Biochemist: The starting design is an 89-residue minibinder, and its target is a PPM-type phosphatase domain-containing protein from Chlamydiota.

Target: MKIGILRPQFLAFGLSDIGLTRPNNEDVWEALPEVGFFALADGMGGHQAGEIAAKETVAHLCNWAKKVRSRDPVELIIELKSAIEKTNQSIYRMGKSQNALNGMGTTLCCLFWTELGIVYAHVGDSRLYRLRDQKLELLTKDHSLLSKWLDTGELAQKCETPFPYKNVITRAVGTSPKANPEIAFSLPKPNDLYFLSTDGLTDVLSTDDMEKILNRSPNLEDACKRLIQKAKIKGSSDNITLLLIKQIEIHVFPEDLLRQQRDDGARSERVGSDAQRAERASG

Starting design: MSEEQKKRVMEAADLVEEALAKDPRQLRKFRRLKRRLRKAFAGDDEKDQFREHVMLLIVVQAMENGDIENLDEVEDFDLDELREKLRRR

Predicted structure:
Amino acid sequence: MKIGILRPQFLAFGLSDIGLTRPNNEDVWEALPEVGFFALADGMGGHQAGEIAAKETVAHLCNWAKKVRSRDPVELIIELKSAIEKTNQSIYRMGKSQNALNGMGTTLCCLFWTELGIVYAHVGDSRLYRLRDQKLELLTKDHSLLSKWLDTGELAQKCETPFPYKNVITRAVGTSPKANPEIAFSLPKPNDLYFLSTDGLTDVLSTDDMEKILNRSPNLEDACKRLIQKAKIKGSSDNITLLLIKQIEIHVFPEDLLRQQRDDGARSERVGSDAQRAERASG
Amino acid sequence: MSEEQKKRVMEAADLVEEALAKDPRQLRKFRRLKRRLRKAFAGDDEKDQFREHVMLLIVVQAMENGDIENLDEVEDFDLDELREKLRRR
């Protein structure tokens, strides 16, 4: 019996646009495909403080992700939570020590591939979506007053006008002694597309709008450009940032099994260029 | 884990239990997993809480994805067992 080894690889494309109205860009994204870690942050605070908070948060987490050795999902959940809280403490102290940075903070949305699936975490109202079988699904729940009030049911039944506090977040990195990240797990399927976004995109594009664009785009770069363009046409008033990640599975046969009496083995290239047949044996 | 997150997890587990109501063998096995989860959430060991939460999510999502056809494929709800089964796919 031939046994193949799955080697996940990632195609990722991020794009950030200052948008139509803001004087600076306080959004940050980073992709570490070799590690399987991806992050996005929406900074808040005046006089470039939000920019500092977002950049420092993503940088701190990326440095941590490069050093973490475990790929066990339970261990990674614990370690990621700890890393986010350590980052939060660093940003919080920095904001307290300098008047120009007082009150600075950022949202965070990130994901980390484990041996069994994806650990993801968020703080605030930046979001993670998954496109599976051509259907886009929101995986995170915003930490916002709007989301909290919708859970109680009061606002949905009594108000015909937009909720006046929809942009108020209830959690951020750096603004309080604890970030209280929400951490969860998802089991991927082949051809899943993961989609991180700040609210500059999602405030003006519905899930259906984004789903249609994603399904009609030939590649990740084109999808990102079309999404940002559509958000600008729809009048987005914020920085617009998104990061698309697609896991590509490549079947390889281990050298030891190939030397141990295989009948015939197929080899696949990395990066999902699987134009020829790939052979898979199950154990 | 926050008390709010625990509540949402238990509500999801309740929905799965309801969906299994007409399959007594599957229901009985799922109830063992749910009991483990409730016990972990009542305790103070955060690692234990996340382990049972991750186990629930993996089992439910793998069944929804078709990676595990039914709960009988998972003998002891052990991450090492699931790791092996999912790796071979």

How does the binder sit?

Structural biologist: Everything I say about structures and binding comes from computational prediction, not measurement. The binder's third helix lies along a hydrophobic patch formed by target V74, I77, I78, F185 and L187. From the first helix, binder Q5 hydrogen-bonds to the backbone of target I183, and binder R8 forms a salt bridge with target E182. On the fourth, binder R83 pairs with target D72 and E115. This is our first template, the best design so far, on which each step builds.

Biochemist: What comes of changing the binder's Q to T at position 61 and R to Y at position 83?

Structural biologist: It ranks about the same, so the template stays. Binder Q61, on the third helix, rests on target L187 and hydrogen-bonds to its backbone, whereas threonine only grazes the target. Binder Y83 gives up the arginine's salt bridges and lies against L187. The binder sits differently, so this says little about either position in the original pose.

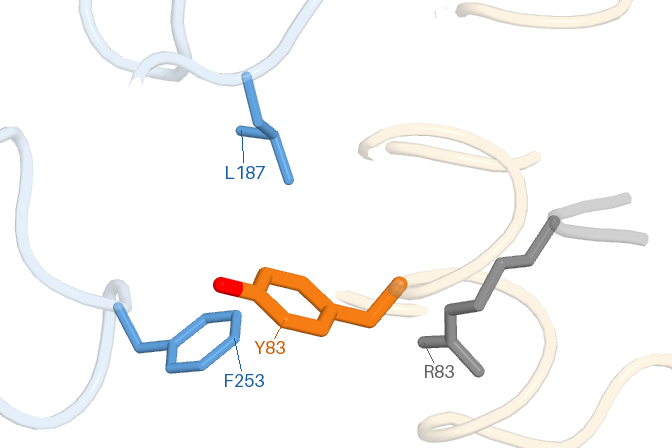
R to Y at position 83 near target L187 and F253, with the old binder overlaid on the new pose, the old side chain gray, the new one orange and target residues blue. Throughout, dashed lines are the polar contacts of just the one model drawn; the text counts only contacts that most of the models share.

Biochemist: And H to Y at position 53?

Structural biologist: Predicted affinity is far higher, and this becomes the template. The histidine, on the third helix, has no consistent contact. Tyrosine lies against target A184 and hydrogen-bonds to the backbone of target F185. Its greater length probably lets the hydroxyl reach that strand while the ring covers nonpolar surface.

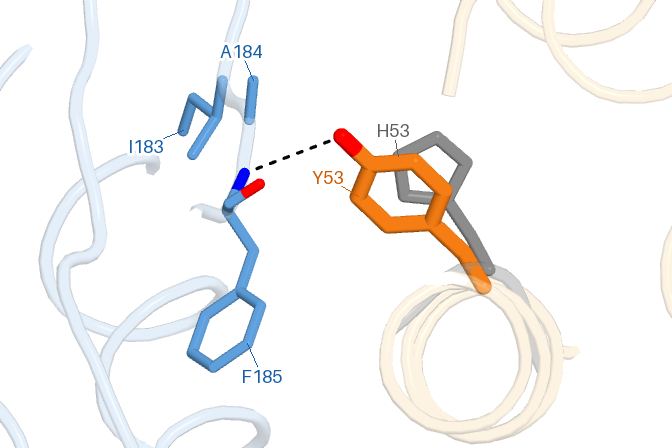
H to Y at position 53, with target I183, A184 and F185.

Biochemist: What about R to T at position 83?

Structural biologist: Computed binding goes down, so arginine stays. Threonine still touches target L116 but loses the packing and salt bridge with target E115, presumably because it is short and uncharged. New salt bridges, from binder R87 to E115 and binder E4 to target K141, do not make up the difference.

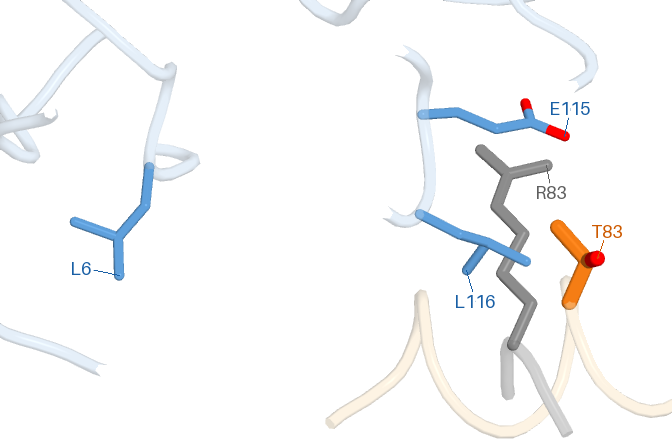
R to T at position 83, with target L6, E115 and L116.

Biochemist: The next step has Y to F at position 53 and Q to H at position 61.

Structural biologist: That ranks far worse and is dropped. The variant cannot be placed reliably, so its contacts are unknown. Both replaced residues hydrogen-bond to the target's backbone in the template, and disturbing them together may be the cause.

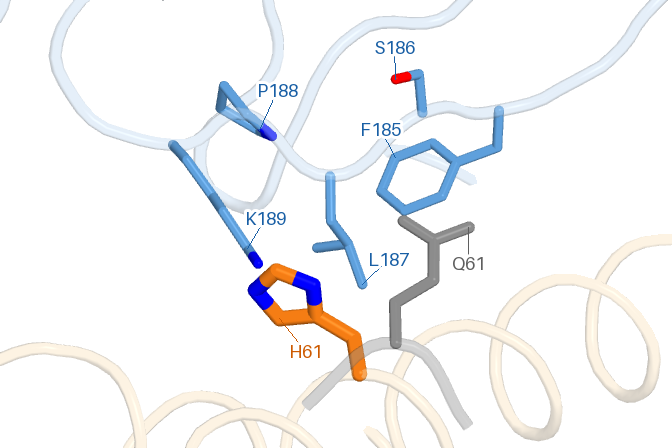
Q to H at position 61, with target residues F185 through K189.

Biochemist: How do L to M at position 57 and I to G at position 58 fare?

Structural biologist: Predicted affinity is essentially unchanged, and so is the template. Both original residues, on the third helix, lean on target F185. Methionine keeps that contact, while glycine only brushes target L187. Binder R87 gains a salt bridge with target E115, but binder R51 and V54 come away from target V74. The gains and losses may cancel.

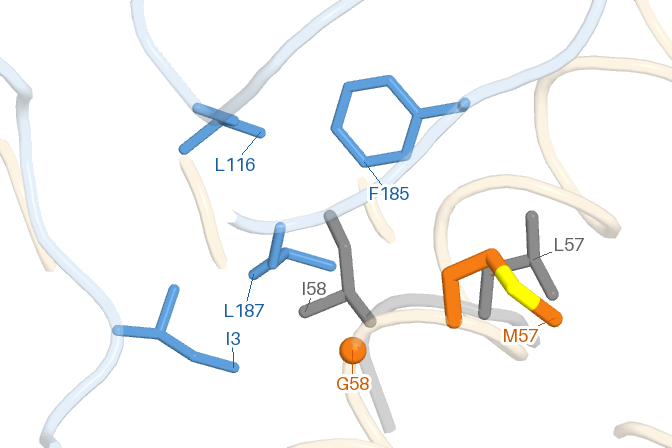
L to M at position 57 and I to G at position 58, with target I3, L116, F185 and L187.

Biochemist: Then Y to D at position 53, with Q to I at position 61?

Structural biologist: Computed binding goes down sharply, and neither is kept. No dependable pose emerges. I would infer that aspartate puts a charge where the ring covered nonpolar surface, while isoleucine's side chain cannot replace glutamine's hydrogen bond.

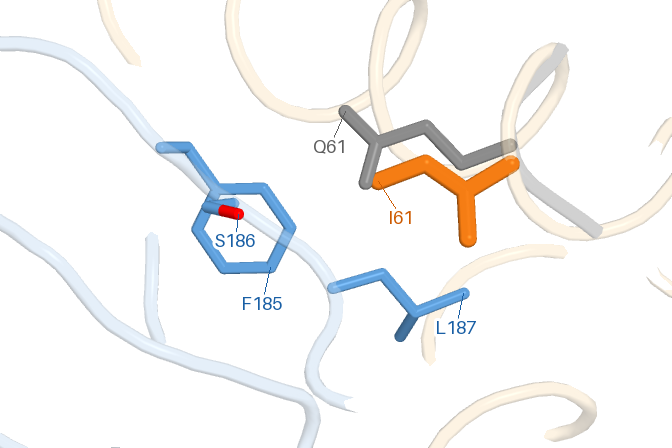
Q to I at position 61, overlaid on the earlier design's pose, with target F185, S186 and L187.

Biochemist: What happens with R to N at position 8 and K to F at position 47?

Structural biologist: The pair ranks worse, so the template holds. Binder N8 loses the salt bridge with target E182, though it also removes a positive charge near target K141, which now pairs with binder E4. On the third helix, binder F47 meets target V74 as the lysine did. The lost bridge is a plausible cause, but it is not isolated.

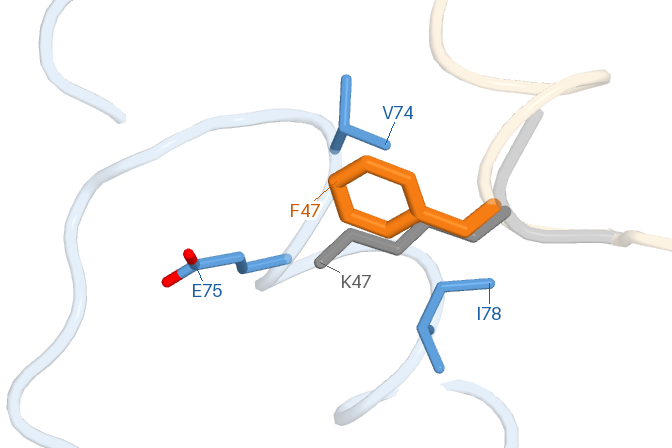
K to F at position 47, with target V74, E75 and I78.

Biochemist: And D to N at position 23, with Y to F at position 53?

Structural biologist: Predicted affinity is lower, and both are set aside. Binder position 23 lies in a loop, with no lasting contact either way. Phenylalanine lacks the hydroxyl, loses the bond to target F185 and only skims target A184. Binder R51 and V54 also leave target V74. The contacts point to position 53 as the likelier cause.

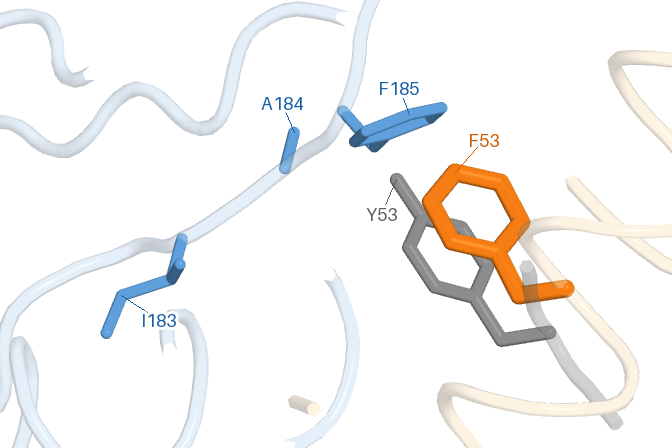
Y to F at position 53, with target I183, A184 and F185.

Biochemist: Suppose we take R to M at position 8 and A to D at position 62.

Structural biologist: The variant ranks far worse and is discarded. Its placement is too uncertain to read contacts from. Methionine cannot form a salt bridge with target E182, and aspartate puts a charge on the third helix where alanine lightly touched target L187. Either could contribute.

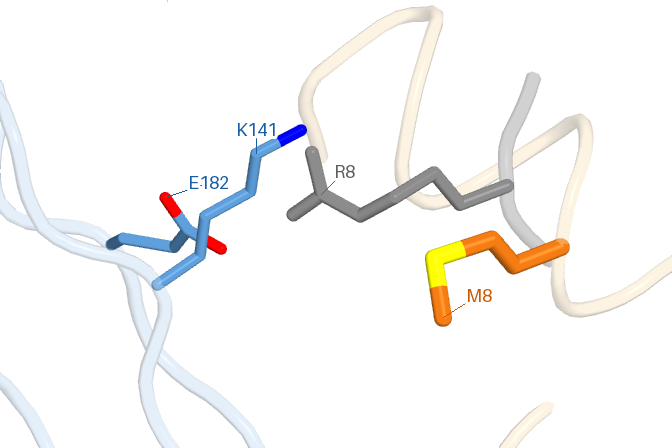
R to M at position 8, with target K141 and E182.

Biochemist: What about F to V at position 50 and L to M at position 57?

Structural biologist: Computed binding goes up, making this the template. On the third helix, phenylalanine contacted target I77 and I78, while valine sits against target V74 and I77. The methionine only grazes target F185. Binder N70 gains a hydrogen bond to the backbone of target M1, and binder L71 meets target I3, though binder K47 and R51 leave V74. The smaller valine may let the helix settle differently, but neither change can take sole credit.

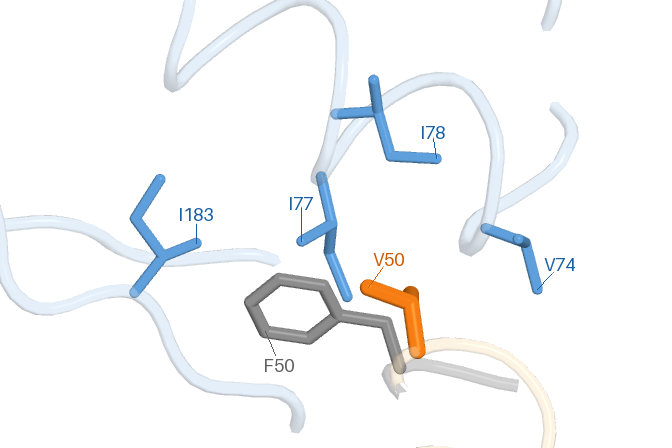
F to V at position 50, with target V74, I77, I78 and I183.

Biochemist: How does Y to I at position 53 compare?

Structural biologist: It ranks worse, so tyrosine remains. The tyrosine rests on target A184 and F185 and bonds to the latter's backbone, whereas isoleucine finds no stable partner. The binder shifts, and its Q5 loses the bond to target I183. Being hydrophobic is apparently not enough here.

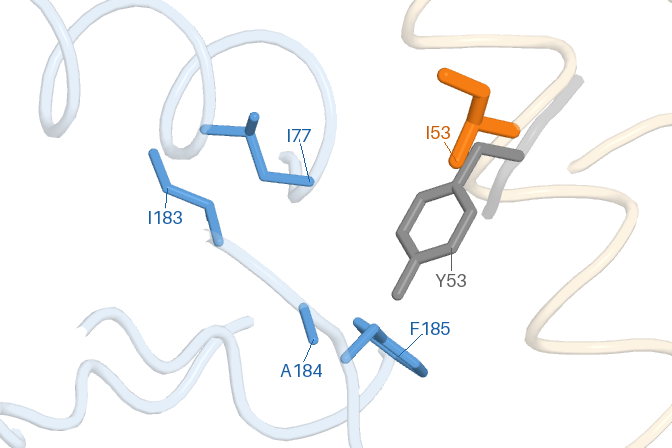
Y to I at position 53, with target I77, I183, A184 and F185.

Biochemist: And Y to F at position 53, with N to R at position 70?

Structural biologist: This gives lower predicted affinity, and neither carries forward. Phenylalanine still lies on target A184 but makes no bond to target F185. In a binder loop, R70 loses the asparagine's bond to target M1 and hardly reaches the target. Either lost bond could matter.

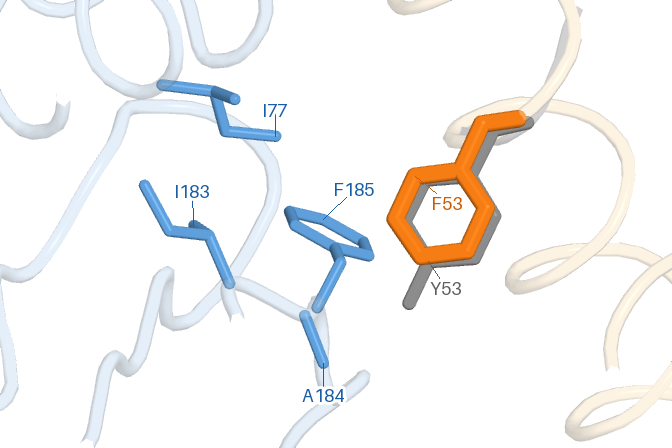
Y to F at position 53, with target I77, I183, A184 and F185.

Biochemist: What follows from Y to D at position 53 and Q to W at position 61?

Structural biologist: Computed binding goes down steeply, leaving the template in place. No trustworthy pose is found. The changes remove the tyrosine's ring and hydroxyl, along with a glutamine that here hydrogen-bonds to target R132 and rests on target L187. Tryptophan may also be too bulky.

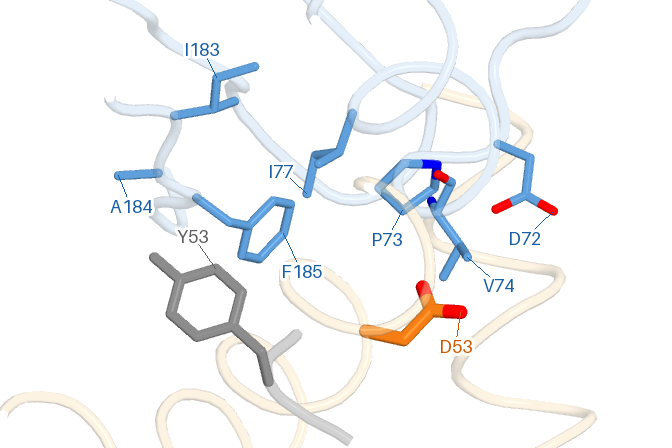
Y to D at position 53, overlaid on the earlier design's pose, with target residues including V74, I77, A184 and F185.

Biochemist: This step has I to G at position 58 and D to E at position 67.

Structural biologist: It ranks better and becomes the template. Glycine only skims target F185 and L187, where isoleucine packed. Binder position 67, in a loop, trades a faint touch on target M1 for faint ones on target L187 and P188. Those contacts do not explain the gain. Elsewhere, binder K47 and R51 return to target V74 while binder N70 and L71 release target M1 and I3, so a wider readjustment may be responsible.

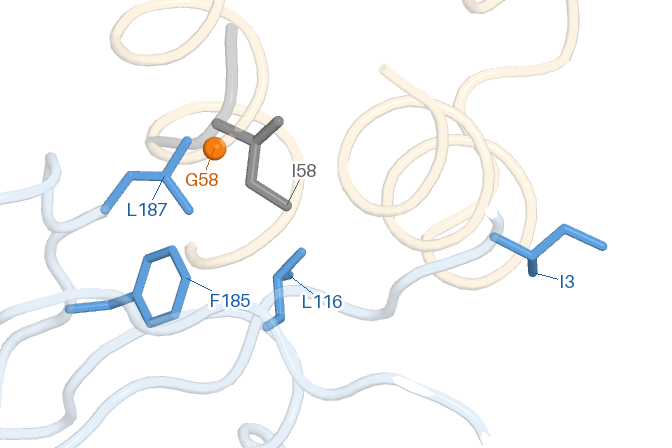
I to G at position 58, with target I3, L116, F185 and L187.

Biochemist: And Q to V at position 61, with N to M at position 65?

Structural biologist: Predicted affinity is far lower, so neither is kept. Valine still touches target L187 but loses glutamine's hydrogen bonds to target S186 and the L187 backbone. A helical turn along, methionine keeps asparagine's contact with target K189 but loses its bond to target R132. This region seems to need polar partners as well as packing.

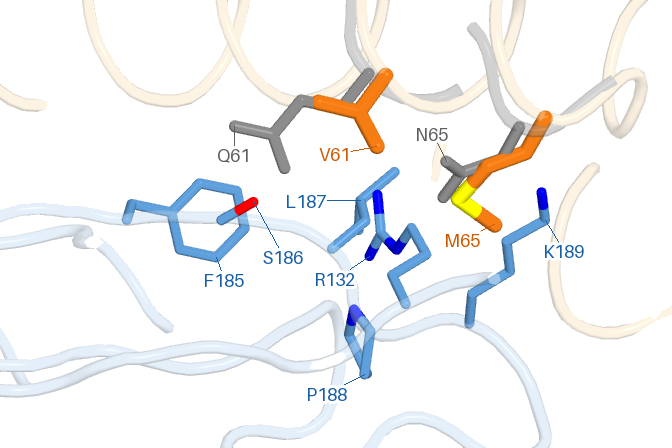
Q to V at position 61 and N to M at position 65, with target R132 and F185 through K189.

Biochemist: Which design is best overall?

Structural biologist: The current template, which ranks far better than the start and has a confidently predicted interface. It carries F to V at position 50, H to Y at 53, L to M at 57, I to G at 58 and D to E at 67.

Final design: MSEEQKKRVMEAADLVEEALAKDPRQLRKFRRLKRRLRKAFAGDDEKDQVREYVMLMGVVQAMENGEIENLDEVEDFDLDELREKLRRR

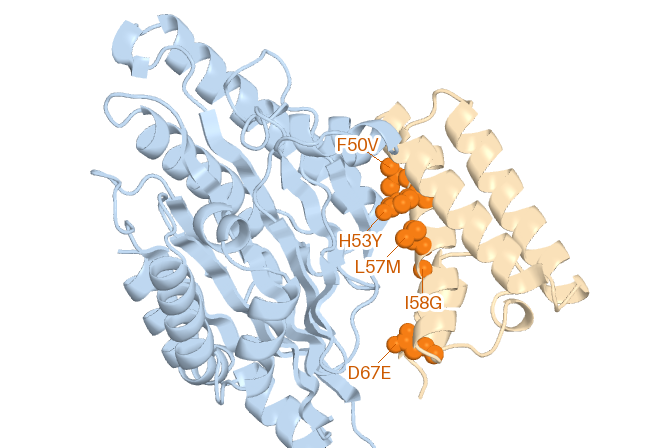
The whole final complex, with the target pale blue, the binder pale orange and side chains that differ from the start as orange spheres.

Biochemist: So what does this target want from a binder?

Structural biologist: Most clearly, the predictions favor tyrosine at binder position 53, covering target A184 and F185 and bonding to that strand's backbone. They also favor nonpolar side chains at binder positions 50 and 54 around target V74, where valine suffices, and arginine at 83 facing target E115. Hydrogen-bonding amides at binder positions 61 and 65, and arginine at 8 facing target E182, look useful too, though that evidence comes from paired changes. Binder position 58 needs no bulk in this setting. The predictions argue against replacing the tyrosine, even with phenylalanine, making 61 and 65 both hydrophobic, or giving up the arginines' salt bridges in this pose.